Binder variants against a putative excisionase-family DNA binding domain

The target is a putative bacterial DNA binding domain of the excisionase family: MDAAAEQIRRLEPIAPQEDERSEVRRLSALLDDALKGVEAGTGRCRLVGPLGETVDLPPSVFYVLERVAEVMAHGDAITIVPVGQDLTTQQAANILNISRQHLVTLLDGGRIPYRKVGSHRRLDIQDVLAFRQERARQRRQALDSLAALSEEGEGYPELD

The starting design is a 71-residue minibinder: RKNFEAMKIKGHEMFAKLMGDYEHVLFIRKNKDGSKTYFRAIIDDFTGEILMFERISKKDFYSRLDKMINQ

The two are predicted to dock like this:
């Protein structure tokens, strides 16, 4: 198995099937009810395997499951990305929800750190996420400004 | 489909799509009397600068929104 191909498959979104939605909502409710006890260290959820074997969920794993179940209960898909993973340009573009060509334009403009490994460009996931966060902040700021401009009255000629 | 988003910001319904280097925004202001005013804007995706902002007719708004959703 090509390591690059395996990495791409692991980044494919996972979404609940339509017939799983009620089960996902029940799971989300159970994990939410348990959250305070897990945070306080007064209890742990357990996983039960198909042969009846049990294992306690470490709190860190519980927090991941709680967040995943909540997202899926709203009907959204999940992609899991390990911290410290090198990303291809296609994988980074998928995370940013832009085309690969748009990402290449950003890289050529020096907007996101990258390095070359041979002829390939590689990005650190933390740099991609930092760019996503800053871009979201700038975008929200611009959208807020648009709302404010619309409230300042008639700044342009109108046609009725 | 990719890069399209519907949202509400400060009471304005907004619809945005990234098209190349520019984000195209359509949005509605609900006036105090219950009427609506329709706008479009273009934002530079790299800088966040508002490059264009204008009031448009309701007909023009929904024509543009249909194209935005179906492109």
């Amino acid at each position: 198995m090509d390591a690059a191909a395996e990495q791409i498959r692991r980044l494919e979104p996972i979404a609940p099937q339509e017939d799983e939605r009620s089960e996902v909502r029940r799971l989300s409710a159970l994990l939410d009810d348990a959250l305070k006890g897990v945070e306080a260290g007064t209890g742990r959820c357990r996983l039960v395997g198909p042969l009846g074997e049990t294992v306690d969920l470490p709190p860190s794993v519980f927090y991941v499951l709680e967040r995943v179940a909540e997202v899926m209960a709203h009907g959204d898909a999940i992609t899991i990305v390990p911290v410290g993973q090198d990303l291809t340009t296609q994988q980074a573009a998928n995370i940013l929800n832009i085309s690969r060509q748009h990402l290449v334009t950003l890289l050529d403009g020096g907007r996101i750190p990258y390095r070359k490994v041979g002829s390939h460009r590689r990005l650190d996931i933390q740099d991609v996420l930092a760019f996503r966060q800053e871009r979201a902040r700038q975008r929200r700021q611009a959208l807020d400004s648009l709302a404010a401009l619309s409230e300042e009255g008639e700044g342009y000629p109108e046609l009725d | 489909r990719k890069n399209f988003e519907a949202m509400k910001i400060k009471g304005h319904e907004m619809f945005a799509k990234l098209m190349g280097d520019y984000e195209h925004v359509l949005f509605i202001r609900k006036n105090k009397d219950g009427s609506k005013t329709y706008f479009r804007a273009i934002i530079d995706d790299f800088t966040g600068e508002i490059l264009m902002f204008e009031r448009i007719s309701k007909k023009d708004f929904y024509s543009r929104l249909d194209k935005m959703i179906n492109q």

All structures and effects on binding described here come from computation, and none has been measured.

The first step is H12F, in the binder's second strand, where His12 rests against the target's Ala147 and Glu151 and hydrogen bonds to its Ser150. Predicted binding is essentially unchanged, so the starting design remains the reference, the best design so far. Phe12 keeps the packing without the hydrogen bond, and the binder's Phe27 now touches target Ser150. A ring of similar size seems to be enough here.

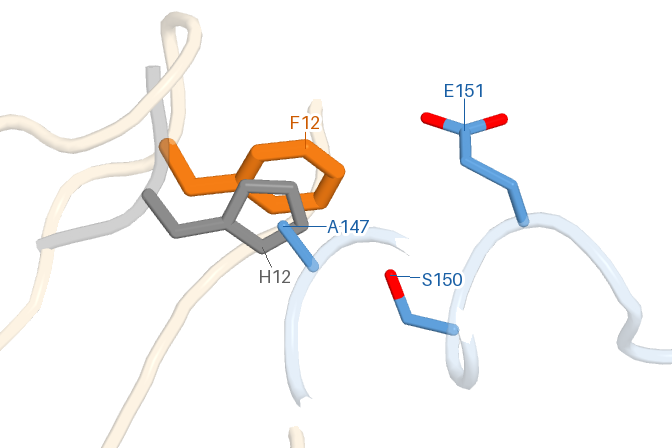
H12F beside target Ala147, Ser150 and Glu151, with the old side chain in gray, the new one in orange and target residues in blue. In every panel, a dashed line is a polar contact in that particular model; the discussion ignores those that don't recur across predictions.

D21S replaces a loop aspartate that only grazes the target's His102. Computed binding goes up, and this variant becomes the reference. Ser21 forms a hydrogen bond with that histidine, which suggests that a small, neutral hydroxyl fits beside the ring more easily than the carboxylate does at this position.

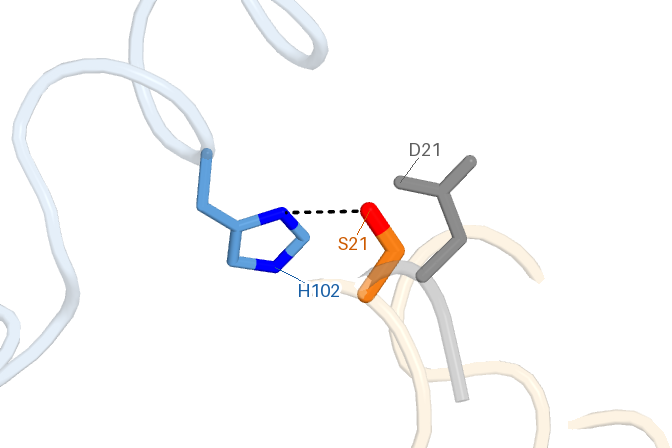
D21S shown with the target's His102.

In the fourth strand, A41Q replaces an alanine whose methyl group lies against the target's Leu146. The result is a large predicted loss, and Ala41 stays. The model cannot place this variant reliably, so its contacts are unknown. Probably a long, polar side chain finds no room at such a close hydrophobic contact.

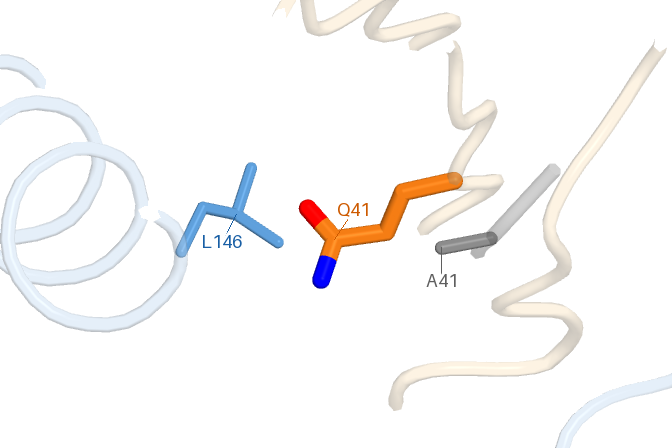
A41Q shown with the target's Leu146.

The next replacement, F53E, is in the fifth strand, where Phe53 covers the target's Leu149 and Ser150. By the model, this variant is less likely to bind, and it is set aside. Glu53 touches target Leu146 instead, and binder Ile50 picks up target Ala142. The binder's His12 and Phe39 lose their contacts with target Ser150, and its Ser21 loses the hydrogen bond to target His102. A charged side chain is probably a poor substitute for an aromatic ring on this leucine-rich surface.

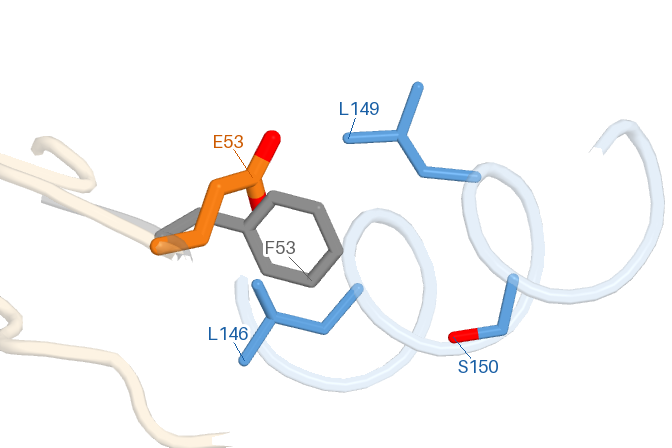
F53E among target Leu146, Leu149 and Ser150.

R1K exchanges one positive residue for another at the binder's N-terminus, where Arg1 has no lasting contact with the target. Computed binding stays about level, and the reference is kept. Lys1 finds no partner either. Elsewhere, binder Phe53 reaches target Leu146, while binder Ser21 loses its hydrogen bond to target His102, so that bond can evidently disappear without a net predicted cost.

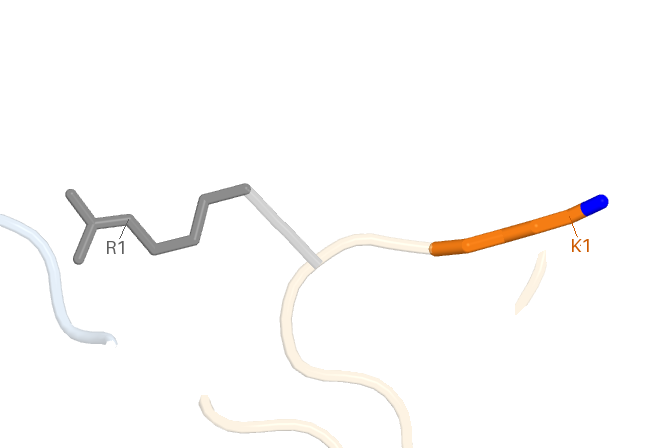
R1K, with the old binder laid onto the new pose and no target residue near enough to draw.

F27M alters the third strand, where Phe27 leans on the target's Leu146. There is no clear predicted gain or loss, and Phe27 is retained. Met27 meets the same leucine, as does the binder's Phe53, while binder Met14 leaves target Ala147 and the Ser21 hydrogen bond again drops out. A flexible hydrophobic chain appears able to do the ring's job.

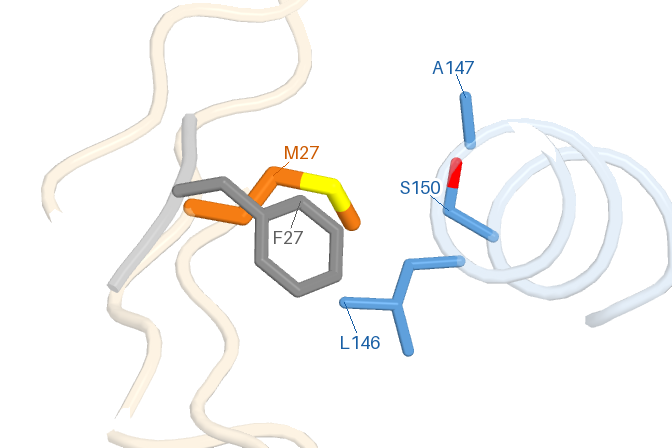
F27M near target Leu146, Ala147 and Ser150.

R1D reverses the side-chain charge of the binder's first residue, which has no steady partner on the target. Predicted binding is about the same, and the replacement is not carried forward. Asp1 also stays free, although its neighbor Lys2 gains packing and a hydrogen bond with target Asn97. The charge at position 1 seems to matter little.

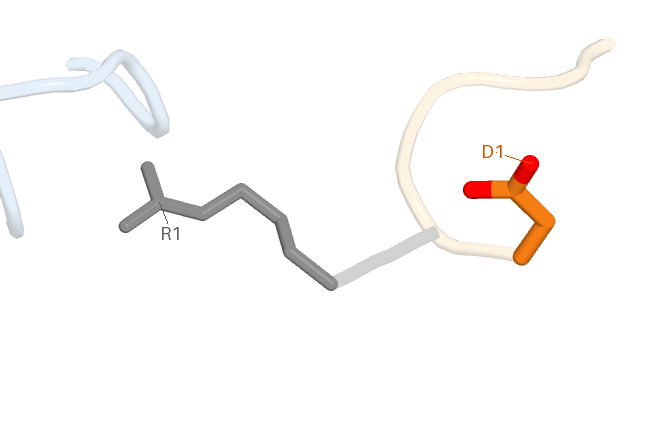
R1D, with the old binder superimposed on the new pose and no target residue within drawing range.

F46S changes a loop residue whose ring lies against the target's Leu106 and Arg111, and whose backbone hydrogen bonds to that arginine. This step brings a predicted gain, and the reference now carries both Ser21 and Ser46. The new serine keeps the backbone bond and gives up the ring's packing, while binder Ser21 settles against target His102. Lost packing would not ordinarily help, so the contacts explain this only in part. The bulky ring may have kept the nearby loops from seating well.

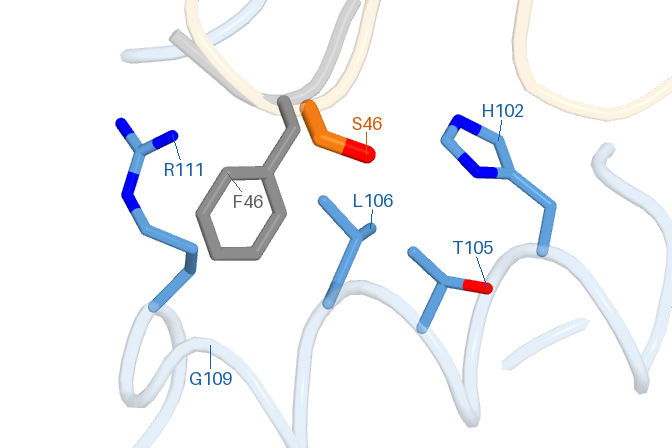
F46S surrounded by target His102, Thr105, Leu106, Gly109 and Arg111.

H12W puts a larger ring in place of the binder histidine that touches target Ala147 and Glu151 and hydrogen bonds to target Ser150. Computed binding goes down, so His12 stays. Trp12 keeps the packing but lacks the hydrogen bond, and binder Arg29 no longer rests on target Glu151. Phenylalanine gave up the same bond without a predicted cost, which makes the bulk of the indole, perhaps crowding Arg29, the likelier cause.

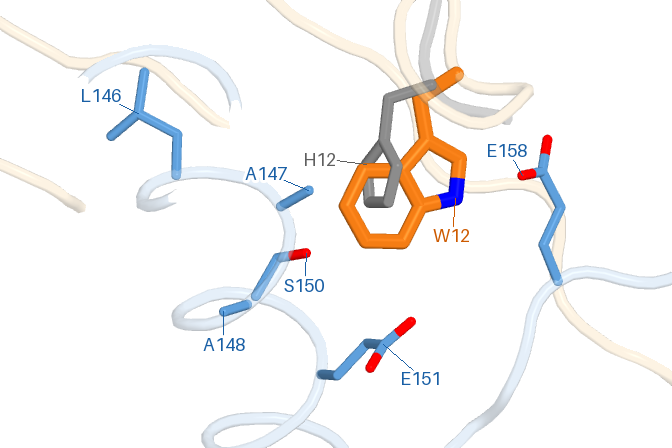
H12W with nearby target residues, including Ala147, Ser150 and Glu151.

S46D introduces a negative charge at the binder serine whose backbone hydrogen bonds to target Arg111. Predicted binding is reduced, and the reference keeps Ser46. Asp46 preserves the backbone bond, touches target Leu106 and hydrogen bonds to target His102. However, binder Ser21 loses its hold on that histidine, and binder Leu18 parts from target Ile98. Both phenylalanine and aspartate reach more of the target than serine yet fare worse, so a small, neutral residue may serve best by leaving its neighbors undisturbed.

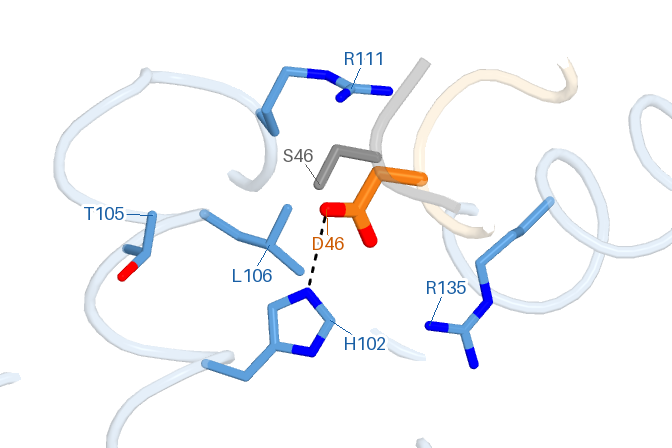
S46D amid target His102, Thr105, Leu106, Arg111 and Arg135.

In the same loop, D45N converts a carboxylate to an amide. Asp45 lies against the target's His102 and Arg135, with a hydrogen bond to the histidine and a salt bridge to the arginine. The variant is far less likely to bind, by the model, and is dropped. Asn45 only brushes target Ile98, His102 and Arg135, and a new contact between binder Phe53 and target Leu146 does not compensate. Since the two side chains are nearly the same shape, the negative charge is probably what counts.

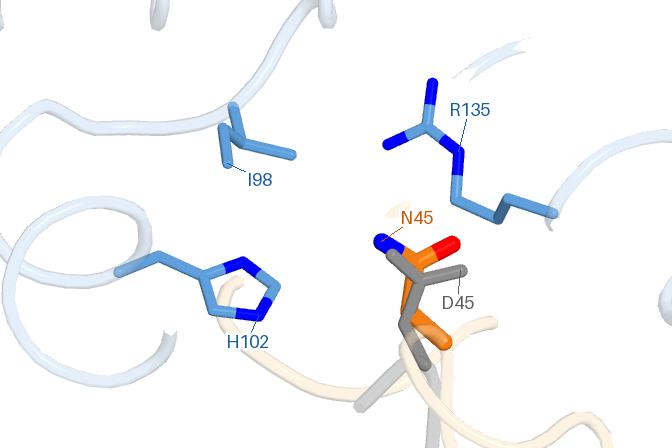
D45N beside target Ile98, His102 and Arg135.

R1H places a histidine at the binder's N-terminus, where the arginine makes no stable target contact. Computed binding hardly moves, and the reference stands. His1 likewise fails to engage the target, which fits the similar results for lysine and aspartate at this position.

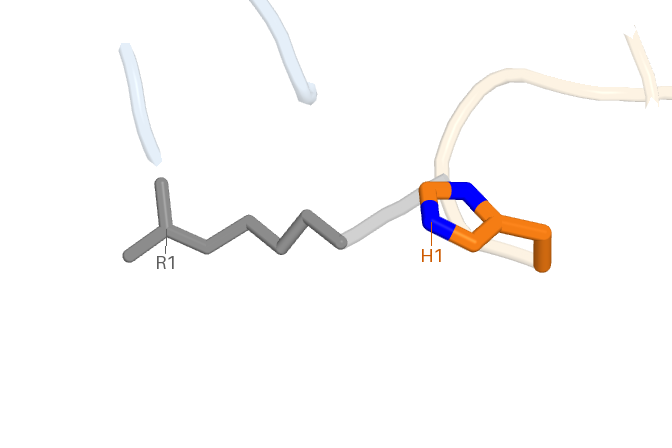
R1H, with the old binder overlaid on the new pose and no target residue close enough to show.

R55L, in the fifth strand, replaces an arginine that forms salt bridges with the target's Glu154 and Asp160 and lies along its Leu159. Predicted binding is effectively unchanged, and Arg55 is kept. Leu55 loses the salt bridges and sits against target Tyr156 and Leu159. Hydrophobic contact with this target loop may roughly make up for the missing charge pairs.

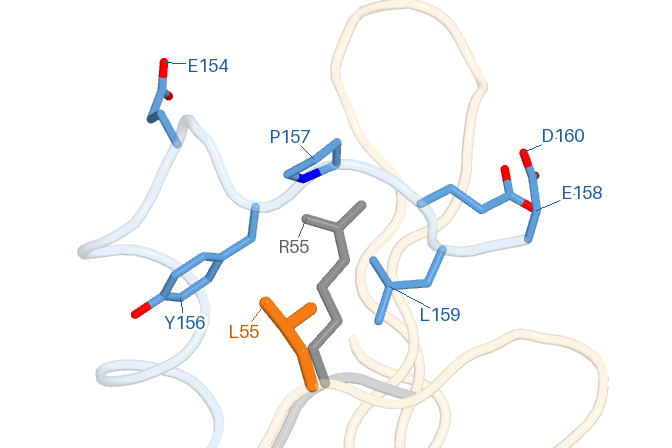
R55L alongside target residues including Glu154, Tyr156, Leu159 and Asp160.

D45A puts a methyl side chain at the binder position that pairs with target Arg135 and hydrogen bonds to target His102. Computed binding falls sharply, and Asp45 remains. Ala45 scarcely reaches the arginine, binder Ser21 comes away from the histidine, and binder Leu18 leaves target Ile98. New contacts from binder Met7 and Phe53 to target Leu143 and Leu146, respectively, do not offset this. Together with the asparagine result, this suggests that the carboxylate anchors the surrounding part of the interface.

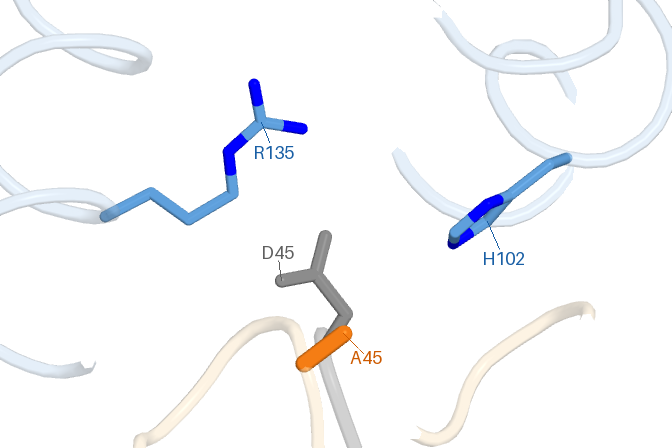
D45A next to target His102 and Arg135.

E23P lies in the third strand, where Glu23 runs along the target's Arg139 and forms a salt bridge with it. The outcome is a predicted loss, leaving the reference as it is. Pro23 makes only glancing contact with that arginine, which now pairs with binder Asp45. Binder Ser46 gains a hydrogen bond to target Arg111, but binder Ser21 and Arg29 lose contact with target His102 and Glu151, respectively. Removing the charge may be responsible, as may proline's tendency to distort a strand, and this step cannot separate the two.

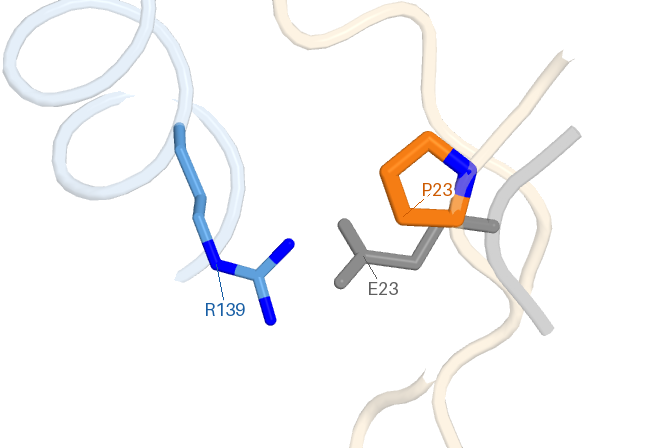
E23P shown with the target's Arg139.

T47N replaces a loop threonine at the fringe of the target's Arg111 and Gln138. Predicted binding is improved, and the variant becomes the reference. Asn47 touches those residues just as lightly, and the only added contact is between binder Phe53 and target Leu146. That contact also appears in variants with no gain, so the contacts do not explain the result. Asparagine may suit the shape of the loop that carries Asp45 and Ser46.

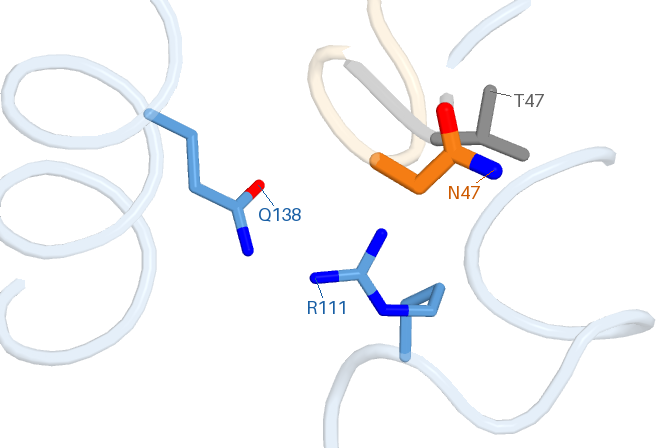
T47N near target Arg111 and Gln138.

The best design overall combines D21S, F46S and T47N. By the model it is far more likely to bind than the start, and its interface is predicted with confidence.

Its sequence is: RKNFEAMKIKGHEMFAKLMGSYEHVLFIRKNKDGSKTYFRAIIDDSNGEILMFERISKKDFYSRLDKMINQ

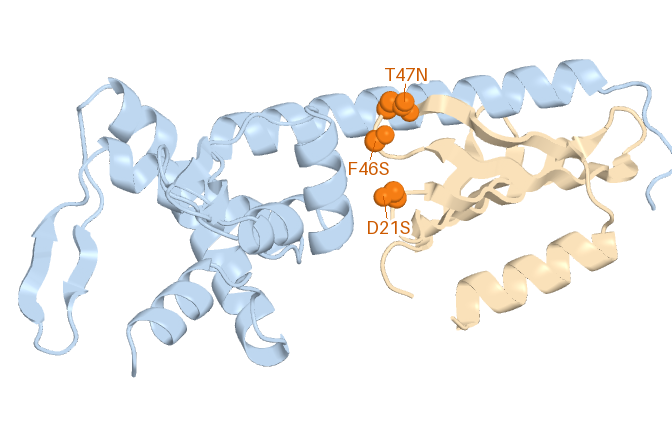
The whole final complex, with the target in pale blue, the binder in pale orange and the side chains that differ from the start as orange spheres.

The predictions favor a binder that lays a largely hydrophobic sheet against the target's helical stretch from Ala142 to Ser150, centered on Leu143 and Leu146. Binder Ile9, Met14, Val25, Phe27, Phe39, Ala41, Ile43, Ile50 and Phe53 supply that surface, though only three of these positions were varied. Position 41 does better small and nonpolar, position 53 does better aromatic than acidic, and position 27 accepts phenylalanine or methionine. At the edge of this surface, position 12 suits a modest ring such as histidine or phenylalanine.

Among the polar contacts, the strongest predicted preference is for binder Asp45, facing the target's His102 and Arg135. Binder Glu23 is worth keeping opposite target Arg139. In the binder's loops, the predictions favor small, neutral serines at 21 and 46 and asparagine at 47. Position 1 tolerates every residue tried, and position 55 takes either arginine or leucine. They argue most strongly against removing the charge at 45 or placing glutamine at 41, and also against glutamate at 53, tryptophan at 12, proline at 23, and phenylalanine or aspartate at 46.